Mutating a minibinder against an archaeal PIN domain protein

Target sequence: MFLIDTNIFLEIMLQQEKKEKCKRFLRENIGKLKISDFSLHSIGVILFKLGKLDYFGKFIEDILPNIDLLALDIDLYKNLPKIVEEMNLDFDDSYHYLLAKSNKLKIVTMDSDFEKIKDVEIIFL

Starting binder sequence: MTEEEREELREKLRQKFRKVFYKALRLAGNTPPALRMLKFLIKARDEVLETEDIEKLKILLRIAKEILKKIIKDQRERRKKQ

Backbone model:
């Protein structure tokens, strides 16, 4: 089961360099994909700022049936300050680390900042 | 510089650009100045996708970093007014 980083979706929607690699990964792993509530919200905010809310509508229509939405258990939020400090990750990355760890998920990302994480499997695209 | 070394440098510059690009998208406010900065950033991204020229990639990365700096400054100025 895979927790997909926000930027994997944006890579596809904004037609970035690695869009085909990202599309292939999602297509090959249908039924095993998770998105965080934070990532879904962030995608919406970014597409709104870019004047591309129609892209958000298509994203929801095309992805929502095939991906599970996850939120961090409220009881775990108290652990985030310590994780930010110990892992030297920003808050967003710390959230996704804890969400993946607590749900035994692999993280799929393009961000090398995740290379320092050793107790969660990282799939680097 | 060998061709292998040049290709490795291109990949490194593109990776740095990608990191700056997504950070700028995340941090930018929803104000006319910030949205103009994002428009310029996207134009720079289009050129990164089209070029193999190392010197052009270096220039585009510098432009992206300056845009991110301005976005961060804009964000800090808005916090002071709250």
């Amino acid at each position: 089961m895979f927790l997909i980083d926000t930027n994997i979706f944006l890579e596809i929607m904004l037609q970035q360099e690695k869009k085909e690699k990202c599309k292939r990964f999602l297509r090959e792993n249908i039924g095993k994909l998770k998105i965080s509530d934070f990532s879904l919200h962030s995608i919406g905010v970014i597409l709104f700022k870019l004047g591309k809310l129609d892209y958000f509508g298509k994203f929801i229509e095309d992805i929502l049936p095939n991906i599970d939405l996850l939120a961090l258990d409220i009881d775990l939020y108290k652990n985030l300050p310590k994780i930010v400090e110990e892992m030297n990750l920003d808050f967003d990355d710390s959230y996704h680390y804890l969400l993946a760890k607590s749900n035994k998920l692999k993280i799929v990302t393009m961000d090398s900042d995740f290379e320092k994480i050793k107790d969660v499997e990282i799939i680097f695209l | 510089m060998t061709e292998e070394e040049r290709e490795e440098l291109r990949e490194k510059l593109r990776q740095k650009f990608r990191k700056v690009f997504y950070k700028a998208l995340r941090l930018a406010g929803n104000t006319p100045p910030a949205l103009r900065m994002l428009k310029f950033l996207i134009k720079a991204r289009d050129e990164v996708l089209e070029t193999e020229d190392i010197e052009k990639l270096k220039i585009l990365l510098r432009i992206a970093k300056e845009i991110l700096k301005k976005i961060i400054k804009d964000q800090r100025e808005r916090r002071k007014k709250q």

The target is a PIN domain-containing protein from Archaea, possibly one domain of a longer chain, and the binder is a helical protein of 82 residues. The site combines nonpolar target side chains (Leu10, Leu14, Ile46, Leu50 and Met110) with acidic ones (Glu11, Glu17, Asp90, Asp92 and Asp113) and with Gln16, Lys18 and Lys49. The binder meets it mainly through its first two helices. All structures and binding effects here are computed, and would need experiments to confirm them.

1. Serine in place of Tyr22 in the binder's first helix, with alanine in place of Leu35 and glutamate in place of Leu49 in its second, is predicted to weaken binding greatly. Tyr22 originally rests against the target's Asn7 and Leu10 and hydrogen-bonds to its Glu11, while Leu35 meets target Lys49 and Leu49 meets target Glu17. The variant has no reliable pose. Lost bulk and a new negative charge near Glu17 are both plausible causes.

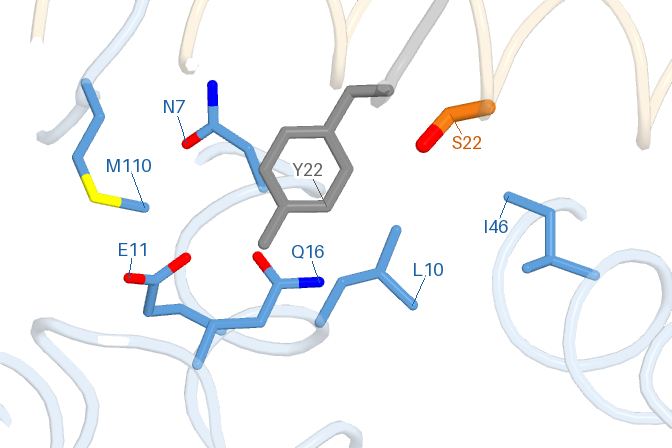
Serine in place of Tyr22 near target Asn7, Leu10 and Glu11, with the old side chain gray, the new one orange and target residues blue. Each close-up shows one of several predicted models, with close polar atoms joined by dashes; the discussion ignores those that don't recur across predictions.

2. With aspartate in place of Phe21, phenylalanine in place of Leu25 and glutamine in place of Arg26, all in the first helix, the predicted result is a large loss relative to the running best. The model cannot place this binder with confidence. Before the change, Phe21 covers the target's Leu14 and Gln16, Leu25 sits on its Ile46 and Leu50, and Arg26 pairs with its Asp90 and Asp92. Putting a charge against Leu14 may be costly, but the mutations cannot be judged separately.

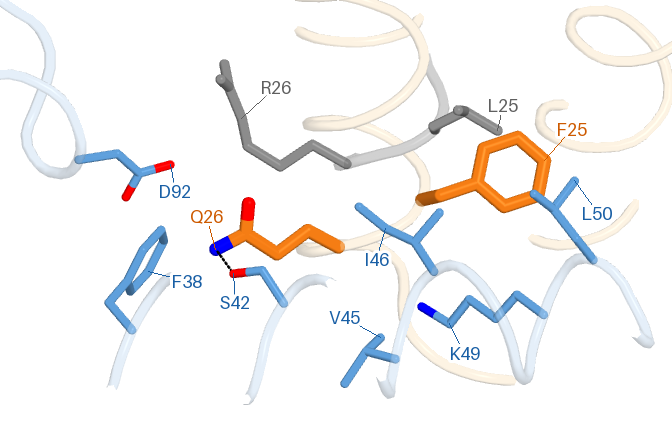
Glutamine in place of Arg26 and phenylalanine in place of Leu25, near target Ile46, Leu50 and Asp92.

3. Glutamine in place of Leu25, leucine in place of Ile42 and methionine in place of Leu49 probably impair binding severely. Again no dependable pose emerges. The second-helix mutations keep nonpolar side chains where Ile42 meets target Leu50 and Leu49 meets target Glu17. Glutamine, however, brings a polar amide to the target's greasy Ile46 and Leu50, making it the likeliest suspect.

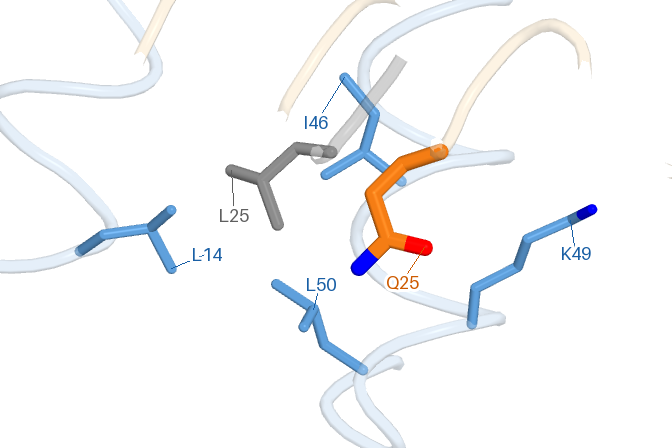
Glutamine in place of Leu25, beside target Ile46, Lys49 and Leu50.

4. Leucine in place of Arg26, alone in the binder's first helix, is predicted to leave binding about as it is. The salt bridges to the target's Asp90 and Asp92 give way to packing against its Phe38, Ser42 and Val45, and binder Lys23 picks up Asp90. The position seems to lie between acidic and nonpolar surfaces and can use either. The starting design remains the running best.

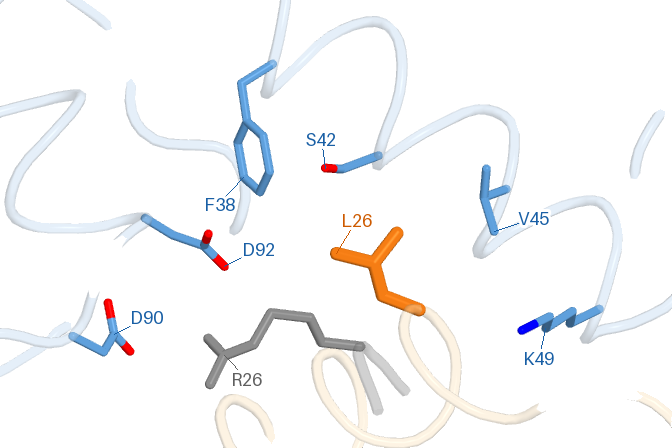
Leucine in place of Arg26, among target Phe38, Ser42, Val45, Asp90 and Asp92.

5. For phenylalanine in place of Leu35, in the second helix, the computed binding is roughly level with the running best. Leucine leans on the target's Lys49, whereas the ring finds no lasting partner. Elsewhere, binder Lys16 reaches target Ser112 and Asp113, and binder Arg45 loses its hydrogen bond to Gln16. The Leu35 contact looks dispensable, and the mutation is not kept.

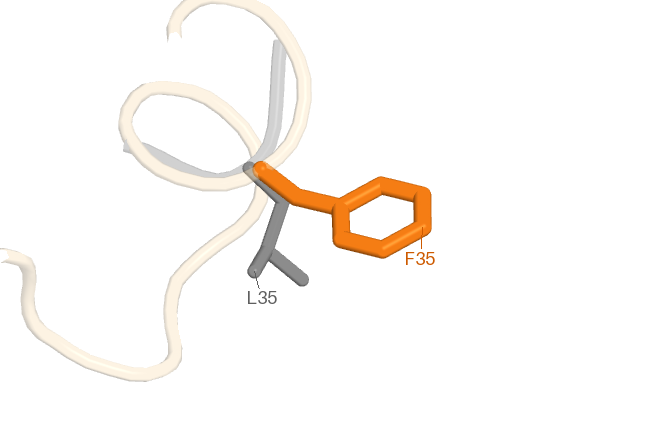
Phenylalanine in place of Leu35, with the old binder laid onto the new pose and no target residue close enough to draw.

6. Phenylalanine in place of Arg45, further along the second helix, probably makes little difference to binding. Arginine hydrogen-bonds to the target's Gln16 and the backbone of its Leu14. The ring can do neither, but still lies against Gln16. New polar contacts from binder Lys16 and Lys23 may offset the loss. The running best is unchanged.

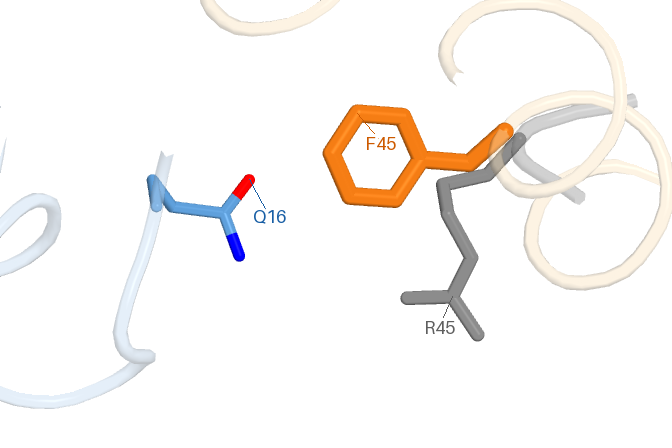
Phenylalanine in place of Arg45 beside target Gln16, with the old binder laid onto the new pose.

7. Isoleucine in place of Leu38, in the binder's second helix, is expected to leave binding much the same. Leucine packs against the target's Leu50, while its differently branched isomer only grazes target Lys49. That packing apparently contributes little, or is offset as binder Arg26 settles against target Phe38. This mutation is also set aside.

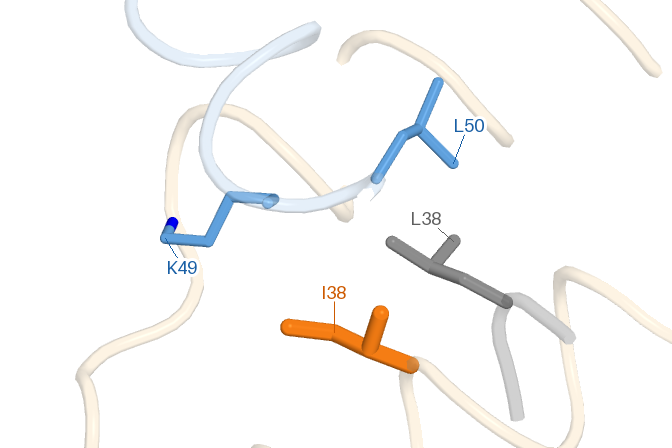
Isoleucine in place of Leu38, near target Lys49 and Leu50.

8. With methionine in place of Arg45, the prediction is near parity with the running best. Methionine gives up arginine's hydrogen bonds and only brushes the target's Gln16, while binder Lys16 and Lys23 again find target Ser112 and Asp90. Together with design 6, this suggests that the binder can spare those hydrogen bonds. Arginine stays for now.

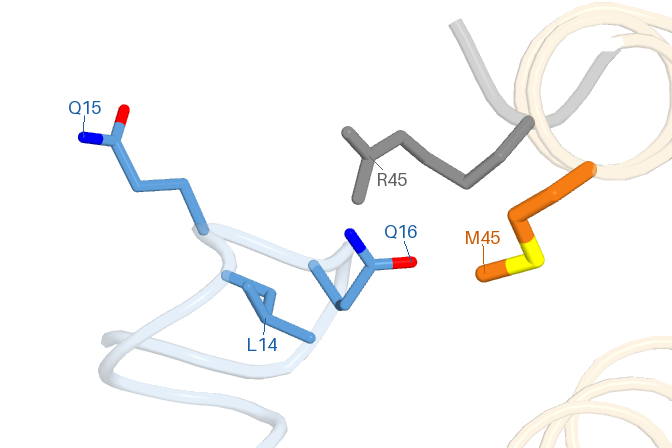
Methionine in place of Arg45, near target Leu14, Gln15 and Gln16.

9. Alanine in place of Arg36 and glutamate in place of Phe40, in the second helix, with serine in place of Asp53 in the following loop, probably improve binding. None of these positions holds a steady contact with the target before or after, and binder Ile42 actually loses its packing on target Leu50. The contacts do not explain the gain, which may come from the binder's own fold or surface. All three mutations enter the new running best.

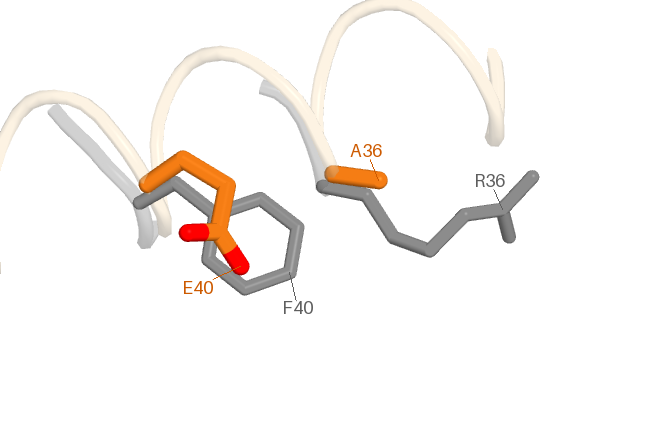
Alanine in place of Arg36 and glutamate in place of Phe40, with no target residue close enough to draw.

10. Glutamate in place of Arg18, tryptophan in place of Phe21 and threonine in place of Tyr22, all in the binder's first helix, are predicted to weaken binding sharply. No trustworthy pose remains. Arg18 normally forms salt bridges with the target's Glu11 and Glu17, which would be expected to repel a glutamate. Threonine also lacks tyrosine's reach toward target Leu10, and tryptophan adds bulk by target Gln16. Any of these could contribute.

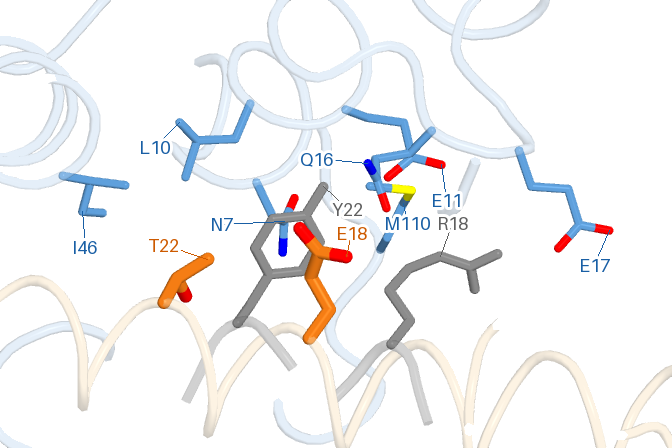
Threonine in place of Tyr22 and glutamate in place of Arg18, near target Leu10, Glu11 and Glu17.

11. For methionine in place of Arg18, arginine in place of Ala28 and methionine in place of Leu38, the computed result is a loss relative to the running best. Met18 cannot form arginine's salt bridges and only skims the target's Asn7 and Gln16. Arg28, in the loop after the first helix, keeps the backbone hydrogen bond to target Lys49 and adds packing there, while Met38 loses a faint contact with target Leu50. The pose shifts, and binder Tyr22 lets go of target Glu11. Losing the charge at position 18 is a plausible cause, though it is not tested alone.

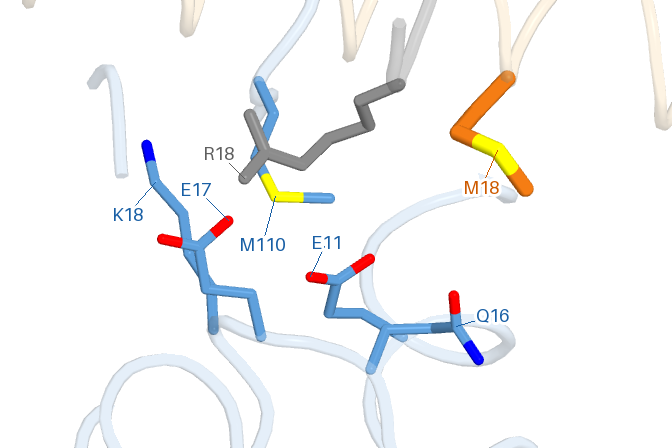
Methionine in place of Arg18, near target Glu11, Gln16, Glu17, Lys18 and Met110.

12. Phenylalanine in place of Leu38 probably impairs binding. A slight touch on the target's Leu50 becomes an equally slight one on its Lys49. The binder shifts, and its Arg18 leaves target Lys18 and Met110. Since isoleucine is tolerated here in design 7, the larger ring may be awkward to accommodate, but the contacts say little about why.

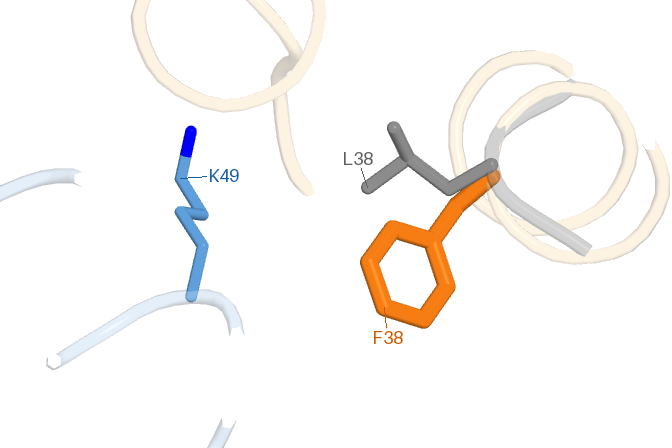
Phenylalanine in place of Leu38 near target Lys49, with the old binder laid onto the new pose.

13. Phenylalanine in place of Glu40, restoring the binder's original residue, is predicted to weaken binding. Neither side chain has a stable contact with the target, yet the pose moves much as in design 12. This reversal suggests that Glu40 accounts for some of the gain in design 9, perhaps because an outward-facing position suits a charge better than a greasy ring. Glutamate stays.

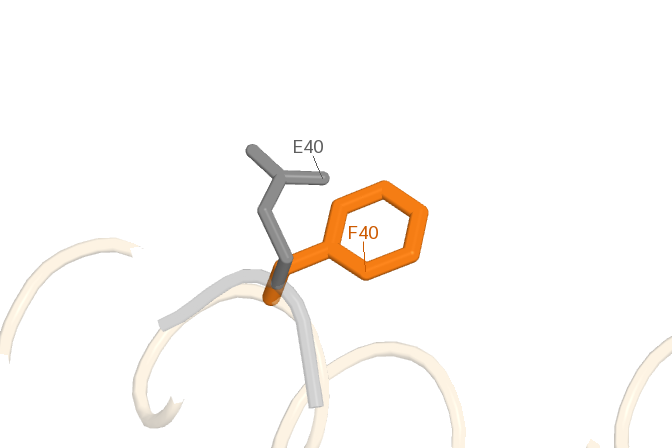
Phenylalanine in place of Glu40, with the old binder laid onto the new pose and no target residue close enough to draw.

14. With phenylalanine in place of Glu11, in the binder's first helix, the predicted result is a gain over the running best. The glutamate sits close to the like-charged target Glu17. The ring removes that repulsion and packs against the target's Glu17, Lys18 and Met110, whose side chains all offer nonpolar stretches. The pose shifts, and binder Arg14 pairs with Glu17. Binder Arg18 leaves Lys18 and Met110, as it does in designs 12 and 13, so the ring's own contacts are the likelier explanation. This becomes the running best.

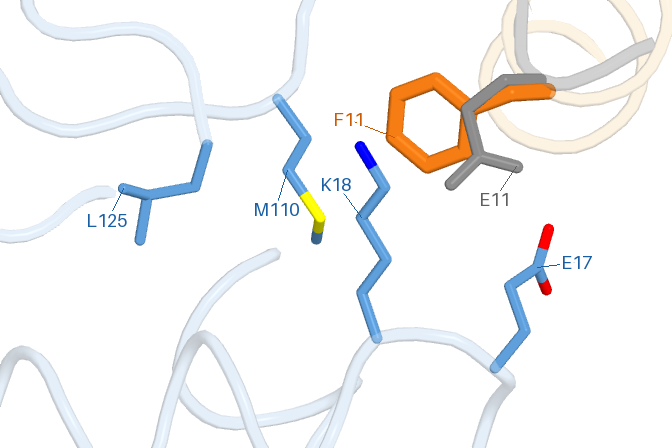
Phenylalanine in place of Glu11 beside target Glu17, Lys18, Met110 and Leu125, with the old binder laid onto the new pose.

15. Phenylalanine in place of Arg45, valine in place of Thr51 and proline in place of Lys69 probably improve binding. Phe45 trades a hydrogen bond to the target's Gln16 for packing on both Gln16 and Leu14, and binder Leu49 regains target Glu17. Val51, in a loop, and Pro69, in the third helix, stay clear of the target like the residues they replace. Phe45 alone is neutral in design 6, so the gain may depend on the shifted pose or the accompanying mutations. All three carry forward.

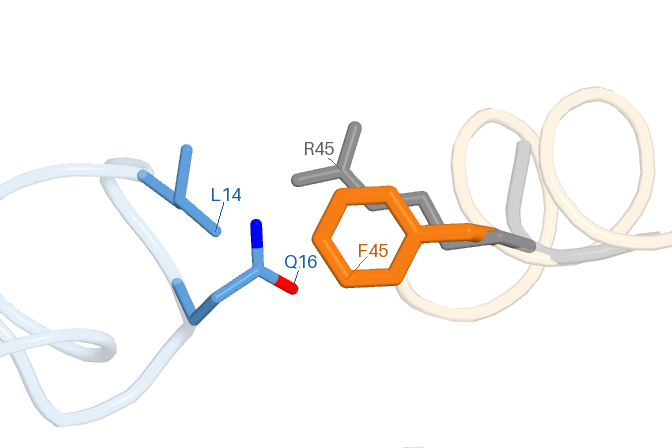
Phenylalanine in place of Arg45, against target Leu14 and Gln16.

16. Glutamate in place of Phe11, arginine in place of Phe45 and valine in place of Leu49 in the binder are predicted to weaken binding. Glu11 forms a salt bridge with target Lys18 but gives up the ring's packing on Glu17 and Met110. Arg45 leaves target Leu14 and Gln16 and just grazes Leu50, and the shorter Val49 hardly reaches Glu17. The new salt bridge apparently cannot make up for the combined loss of packing, and the mutations are dropped.

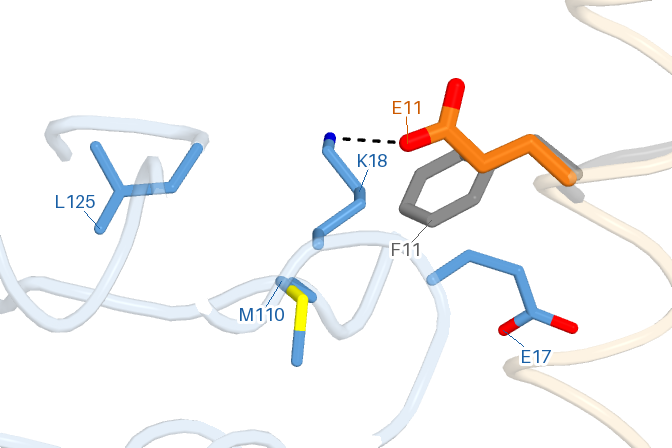
Glutamate in place of Phe11, near target Glu17, Lys18, Met110 and Leu125.

The best design overall is design 15, which has a confidently modelled interface and is predicted to bind far better than the start. It carries Phe11, Ala36, Glu40, Phe45, Val51, Ser53 and Pro69.

Final binder sequence: MTEEEREELRFKLRQKFRKVFYKALRLAGNTPPALAMLKELIKAFDEVLEVESIEKLKILLRIAKEILPKIIKDQRERRKKQ

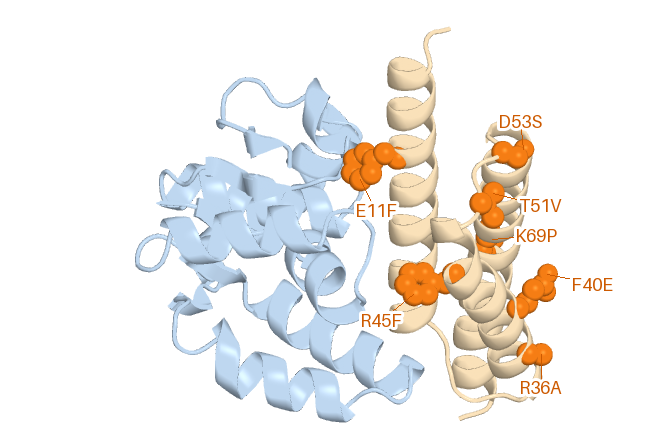
The final complex, with the target pale blue, the binder pale orange and side chains that differ from the start shown as orange spheres.

The predictions favor a binder whose first helix combines nonpolar packing with positive charge. Tyr22 covers the target's Leu10, Leu14 and Ile46, and Leu25 covers its Ile46, Lys49 and Leu50, with the backbones of Leu25 and Ala28 hydrogen-bonding to Lys49. Binder Arg14 and Arg18 serve the acidic patch of target Glu11 and Glu17, while binder Lys19 meets target Asp90, Asp93, Asp111 and Asp113. The clearest single gain comes from an aromatic ring at position 11, against target Glu17, Lys18 and Met110. Position 26 accepts arginine or leucine.

On the second helix, the favored design places Ile42 on target Leu50, Phe45 on Leu14 and Gln16, and Leu49 on Glu17, although position 45 tolerates other side chains. Away from the target, position 40 does better with glutamate than phenylalanine. The predictions argue against glutamate at binder position 11 and phenylalanine at 38. They also discourage removing the charge at 18, shrinking Tyr22 or making positions 21 and 25 polar, though those warnings rest on mutations made in groups.